User: The target is the PUA domain of ribosomal RNA large subunit methyltransferase I from Vibrio cholerae serotype O1.

Target sequence: TPAIYLVKGRDKSLRRKHPWVFSRGISKVEGTPKLGETVDVYSFEGKWLAKAAYSPHSQITARVWSFEQEPIDRDFF

Starting minibinder: QSYRERELSDLLRMLRDFGRDAKTDPYAREDFVVLAKEGRLKFGLSSELAKEASANPSEANYKRIAAELLQ

Co-folded model of the target and the binder:
């Protein structure tokens, strides 16, 4: 899954559950995500924050659709 | 709530927070401007209010935007 990394300190917005990631808030893009592709969003330090839909030609470059990484498997034994 | 209503709610919540922070945080000021433009493009915010709010990101202008968009 492609990834974006935020500028240092910009993870504050995602911790406030602001769902939009602005282009000037991104320090690095890993991979070549296309329009509408899911990206993982990481803090500058590499902490996973969210999954988002990527929009490479917009000032709102990613829109978060999940703040949860992946559900725990519900089948316990 | 519809997807559009949720998106409007998210827009307004972010405008509120950035408007409150705009005096002390240049990133909040810049993000507020992007959101005011989004309000005009997608939610029908008047061009005059969008321009005024962009010139002065603030909680007061957030409240004016909210009043117009929640009518």
């Amino acid at each position: 899954t492609p990834a974006i990394y935020l500028v240092k300190g910009r993870d504050k917005s995602l911790r406030r559950k602001h769902p939009w990631v602005f282009s000037r808030g991104i320090s690095k893009v890993e991979g070549t995500p296309k329009l509408g592709e899911t990206v993982d969003v990481y803090s500058f330090e590499g902490k996973w924050l969210a999954k988002a839909a990527y929009s490479p030609h917009s000032q709102i470059t990613a829109r978060v659709w999940s703040f949860e990484q992946e559900p725990i498997d519900r089948d316990f034994f | 709530q519809s997807y559009r209503e949720r998106e409007l709610s998210d827009l307004l919540r972010m405008l509120r927070d950035f408007g409150r922070d705009a005096k002390t945080d240049p990133y909040a000021r810049e993000d507020f401007v992007v959101l005011a433009k989004e309000g005009r493009l997608k939610f029908g915010l008047s061009s005059e209010l969008a321009k005024e709010a962009s010139a002065n990101p603030s909680e007061a202008n957030y409240k004016r935007i909210a009043a117009e968009l929640l009518q």

All structures, and all verdicts on how a change affects binding, are computed rather than measured. What does D31N do to the binder?

Reply: Asp31, on the binder's second helix, forms a salt bridge with the target's Arg10 and rests against its Phe22. The mutant comes out behind in the prediction. It has no reliable docked position, though losing the charge that pairs with Arg10 is a likely cause.

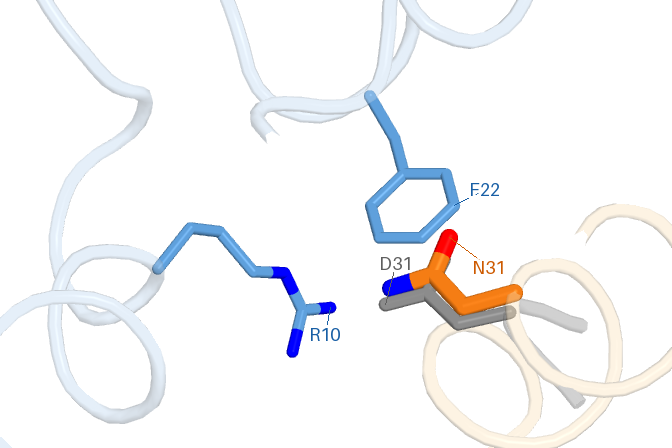
D31N beside target Arg10 and Phe22, with the old side chain gray, the new one orange and target residues blue. In every panel, a dashed line is a polar contact in that particular model; the description keeps to bonds found in a majority of the models.

User: What about D21E?

Reply: Asp21, on the first helix, pairs with target Arg16. Predicted binding is about the same, so the starting design remains the baseline. Glu21 reaches both Lys12 and Arg16 of the target, suggesting that either acid suits this basic patch.

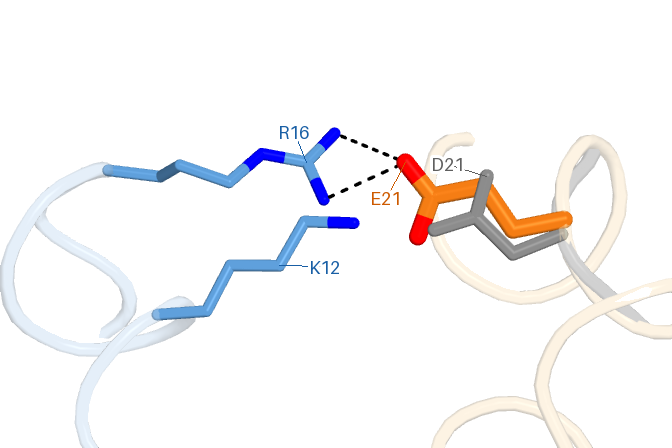
D21E with target Lys12 and Arg16.

User: How does E38H fare?

Reply: Glu38, on the second helix, lies against target Trp20 and Ile60 and forms a salt bridge with Arg63. The modelled interface improves, and this mutant becomes the baseline. His38 keeps both packing contacts without the bridge, and binder Lys42 no longer sits near target Arg63. A ring may suit the nonpolar neighbours better, and reduced repulsion may also help.

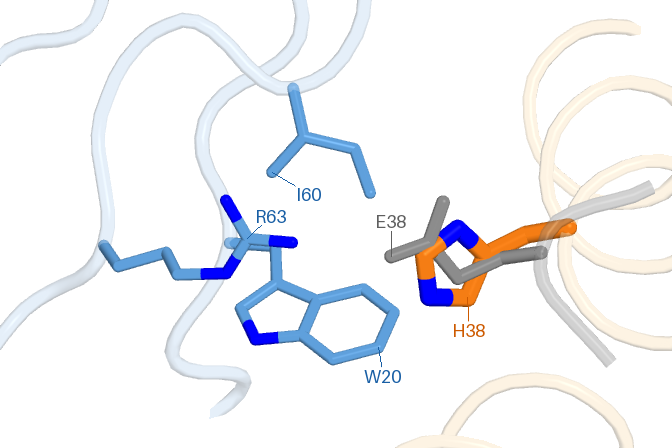
E38H with target Trp20, Ile60 and Arg63.

User: And F18H together with H38F?

Reply: Phe18, on the first helix, touches target His18, while binder His38 touches target Trp20 and Ile60. The prediction comes out roughly level, and neither change is kept. The new histidine only grazes target Ser13 and His18, Phe38 retains just Ile60, and binder Asp17 loses its hold on target Arg16. These thinner contacts don't explain the even result.

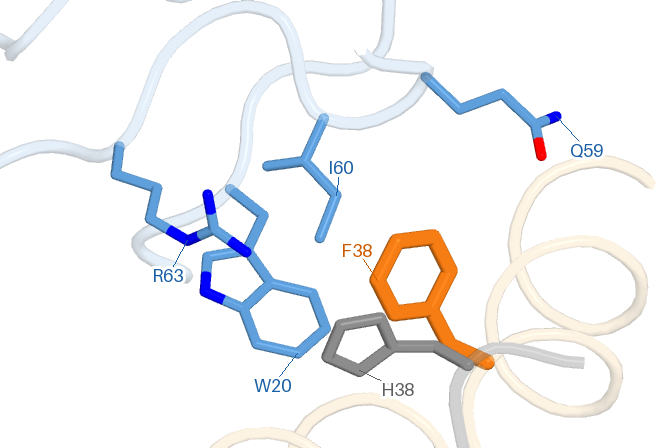
H38F with target Trp20, Gln59, Ile60 and Arg63.

User: What happens with G39A plus K42E?

Reply: Neither Gly39 nor Lys42, both on the second helix, contacts the target consistently. The pair is predicted to boost binding and joins the baseline. The new residues make no lasting contact either, so the cause is unclear. Alanine may steady the helix and glutamate may complement the target's positive surface, but neither can be credited alone.

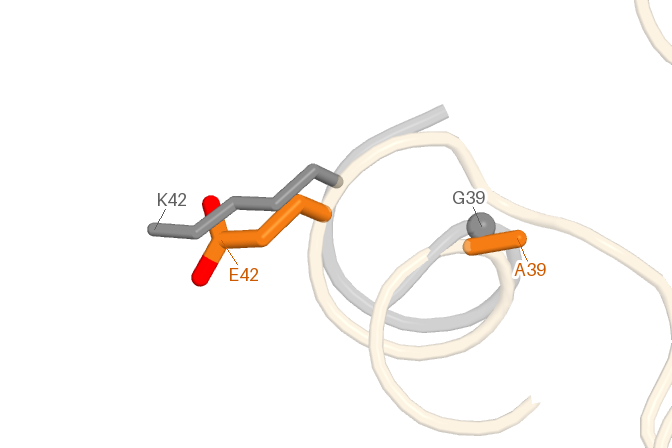
G39A and K42E, with no target residue near enough to draw.

User: What does D31N do on this baseline?

Reply: Asp31 still pairs with target Arg10 and touches Phe22. The modelled interface deteriorates sharply. Asn31 stays against Phe22 but forms no salt bridge, and binder Glu30 loses its own bridge to Arg10. Since the amide has nearly the same shape, charge is probably what matters.

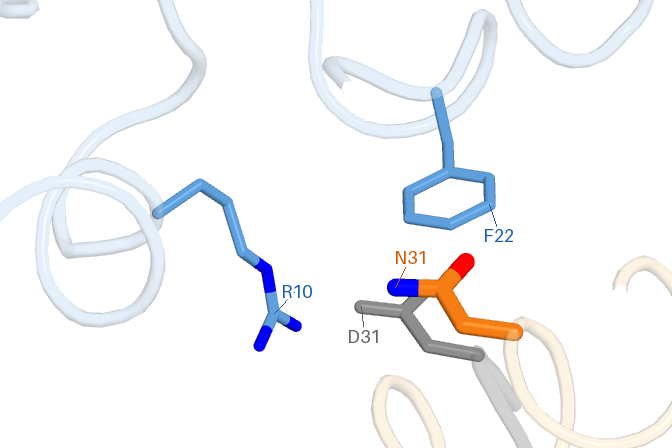
D31N with target Arg10 and Phe22.

User: How about E30Y with H38Y?

Reply: On the second helix, Glu30 pairs with target Arg10, and His38 lies against target Trp20 and Ile60. This mutant comes out far behind in the prediction and cannot be placed reliably on the target. Lost charge or added bulk could be responsible, and the double change doesn't separate them.

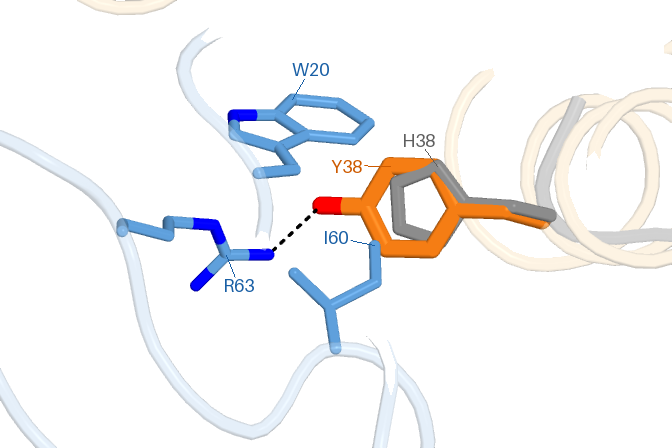
H38Y with target Trp20, Ile60 and Arg63.

User: What does D17G do?

Reply: Asp17, on the first helix, nestles against target Arg16 and His18, with a salt bridge to the former and a hydrogen bond to the latter. The change is predicted to diminish binding greatly, and no dependable complex emerges. Glycine can supply neither side-chain interaction and may also loosen the helix.

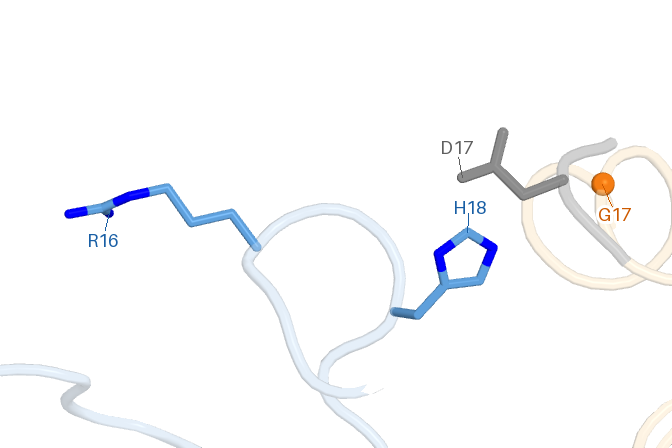
D17G with target Arg16 and His18.

User: And V34Q?

Reply: Val34, on the second helix, touches target Phe22 and Gln59. Predicted binding holds about steady, and valine stays. Gln34 keeps only Phe22, while binder Phe18 loses contact with that ring. The position seems to tolerate a longer, polar side chain without profiting from it.

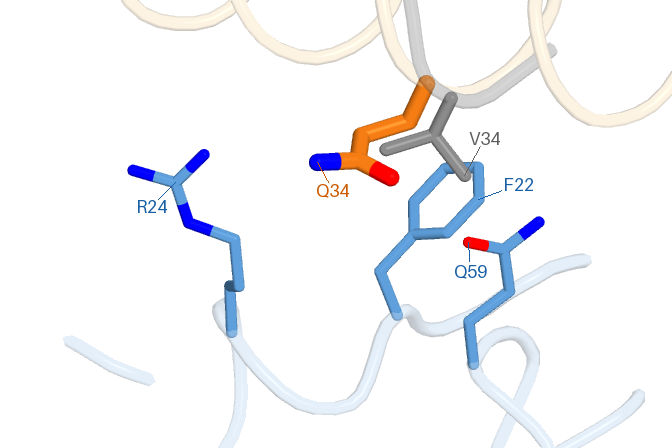
V34Q with target Phe22, Arg24 and Gln59.

User: How does D21N fare?

Reply: In this baseline, Asp21 bridges to target Lys12 and Arg16. The modelled interface deteriorates. Asn21 has no consistent partner, and binder Asp17 no longer packs against Arg16. Given that glutamate is tolerated here, negative charge appears more important than length.

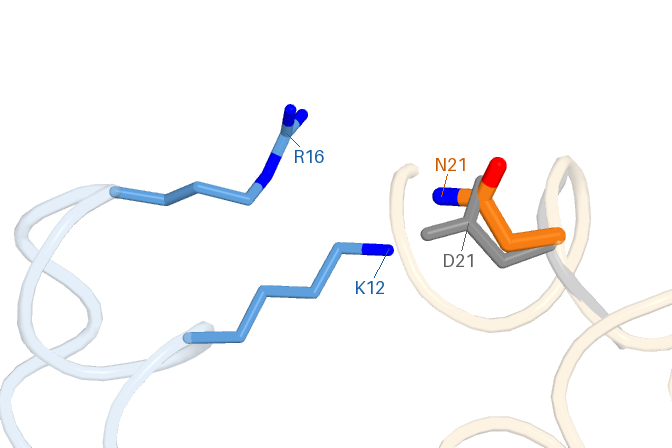
D21N with target Lys12 and Arg16.

User: What about D31Q?

Reply: Asp31 engages target Arg10 by charge and Phe22 by packing. In the prediction, the mutant falls far behind. Gln31 touches Phe22 without bridging to Arg10, and binder Phe18 loses its Phe22 contact. A longer amide apparently replaces the acid no better than a short one.

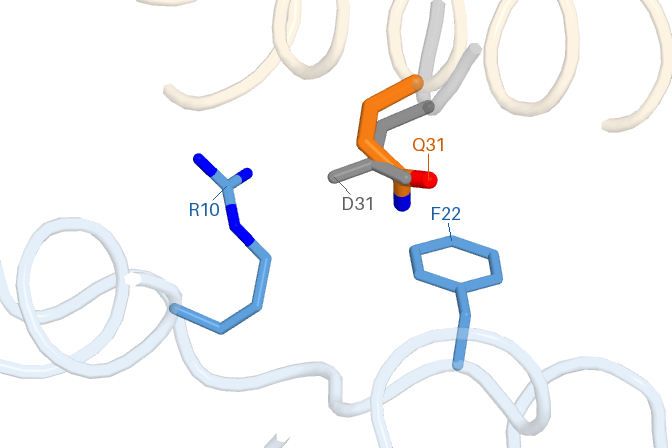
D31Q with target Arg10 and Phe22.

User: What happens with D17K?

Reply: Asp17 holds target Arg16 through a salt bridge and His18 through a hydrogen bond. The modelled interface deteriorates severely, leaving no trustworthy arrangement to inspect. Lysine would bring a positive charge next to Arg16, probably turning attraction into repulsion.

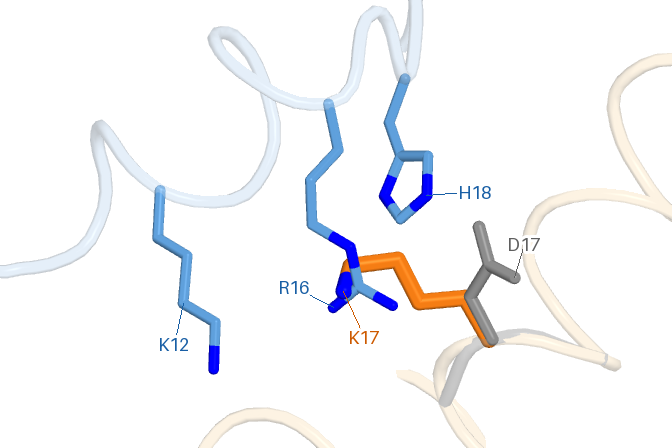
D17K laid onto the earlier design's pose, with target Lys12, Arg16 and His18.

User: And E7K?

Reply: Glu7, on the first helix, leans on target Trp20 and pairs with Arg63. This change is predicted to diminish binding. Lys7 loses the Trp20 contact and sits near the positive Arg63, so lost packing and repulsion plausibly both contribute.

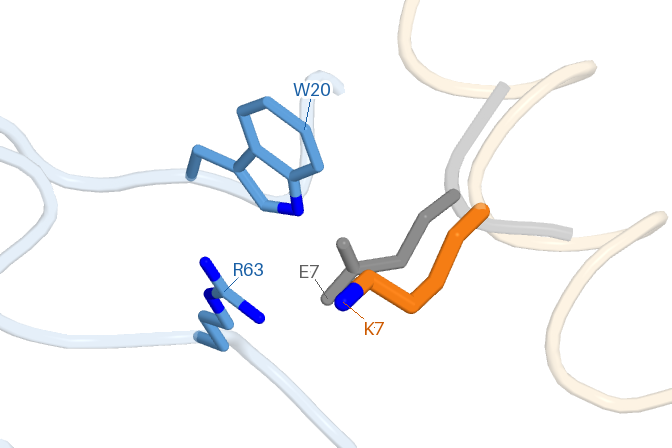
E7K with target Trp20 and Arg63.

User: What does D17W do?

Reply: Asp17 makes both packing and polar contacts with target Arg16 and His18. The prediction puts this mutant far behind, with no reliable placement. Glycine, lysine and tryptophan all fare badly here, which suggests that they share one problem, the loss of aspartate's polar bonds.

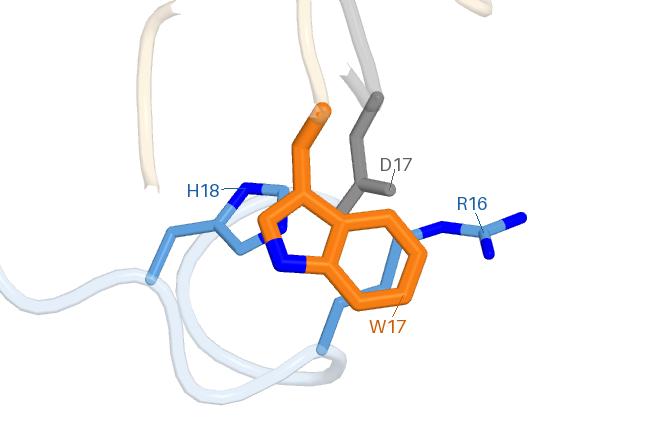
D17W with target Arg16 and His18.

User: How about D10T?

Reply: Asp10, on the first helix, touches target Pro19 and has no salt bridge. The modelled interface improves greatly, making this the new baseline. Thr10 contacts both Pro19 and Trp20, while binder Met14 trades target Pro19 for Phe22. Threonine, uncharged and bearing a methyl group, probably suits this nonpolar patch better than an acid that is costly to strip of water.

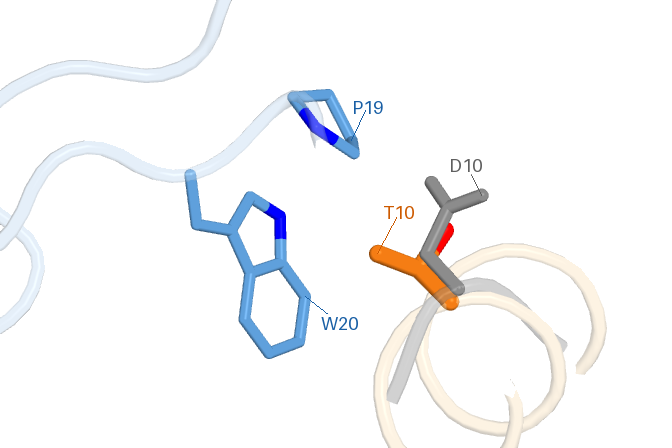
D10T with target Pro19 and Trp20.

User: What does E30Y do by itself?

Reply: Glu30 now forms salt bridges with target Arg10 and Arg24. The change is predicted to diminish binding steeply. Tyr30 merely lies against Arg24, which seems a poor exchange for the charge pairing. E30Y could therefore account for the earlier result with H38Y, whose own effect remains unknown.

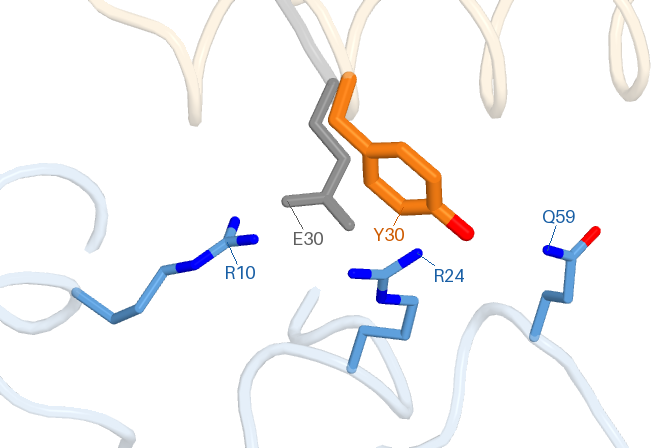
E30Y with target Arg10, Arg24 and Gln59.

User: And Y27W?

Reply: Tyr27, on the second helix, hydrogen-bonds to the backbone of target Lys8 and rests on Gly9 and Arg10. The mutant comes out far behind in the prediction. Trp27 touches target Val7 and Arg10 but lacks the backbone bond. Tyrosine's hydroxyl and smaller ring likely fit this loop better.

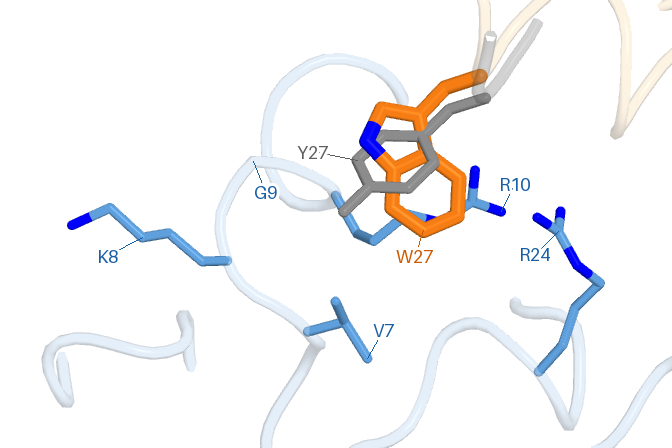
Y27W with target Val7, Lys8, Gly9, Arg10 and Arg24.

User: How does D31N fare with Thr10 in place?

Reply: Asp31 has the same target partners, Arg10 and Phe22. The modelled interface deteriorates greatly, and Asn31 keeps only Phe22. Salt bridges from binder Asp17 to target Arg16 and from binder Asp25 to target Lys12 also vanish, as does binder Tyr27's bond to target Lys8. Asp31 may thus help position the surrounding interface.

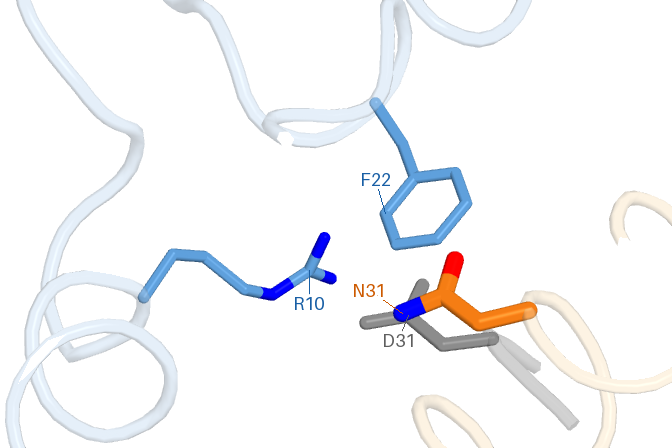
D31N with target Arg10 and Phe22.

User: Which design is best overall?

Reply: The design carrying D10T, E38H, G39A and K42E comes out far ahead of the start in the prediction, with a confidently modelled interface.

Its sequence: QSYRERELSTLLRMLRDFGRDAKTDPYAREDFVVLAKHARLEFGLSSELAKEASANPSEANYKRIAAELLQ

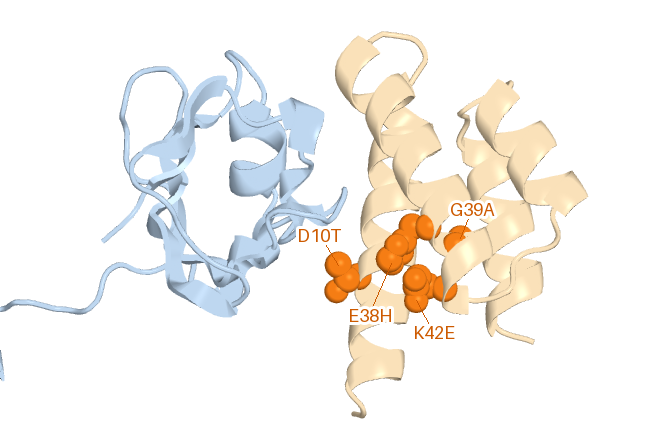
The whole final complex, with the target pale blue, the binder pale orange and side chains that differ from the start as orange spheres.

User: What does this target want from a binder?

Reply: The predictions favor two helices that cover a nonpolar patch and meet the nearby basic residues with acids. Target Pro19, Trp20, Phe22 and Ile60 take largely uncharged packing partners: binder Thr10, Leu11, Met14, Phe18, Val34, Leu35 and His38. Threonine at 10 and histidine at 38 are preferred to the original acids, and position 34 also accepts glutamine. The roles of Leu11, Met14 and Leu35 rest on modelled contacts alone, and Ala39 with Glu42 is favored as a pair.

The most sensitive binder acids are Asp17, facing target Arg16 and His18, Glu30, facing Arg10 and Arg24, and Asp31, facing Arg10. The predictions also favor either acid at binder position 21, Glu7 opposite target Arg63, and Tyr27 for its bond to the target's backbone. They argue against amides at 21 or 31, lysine at 7 or 17, giving up the acid at 17 or 30, and tryptophan at 27.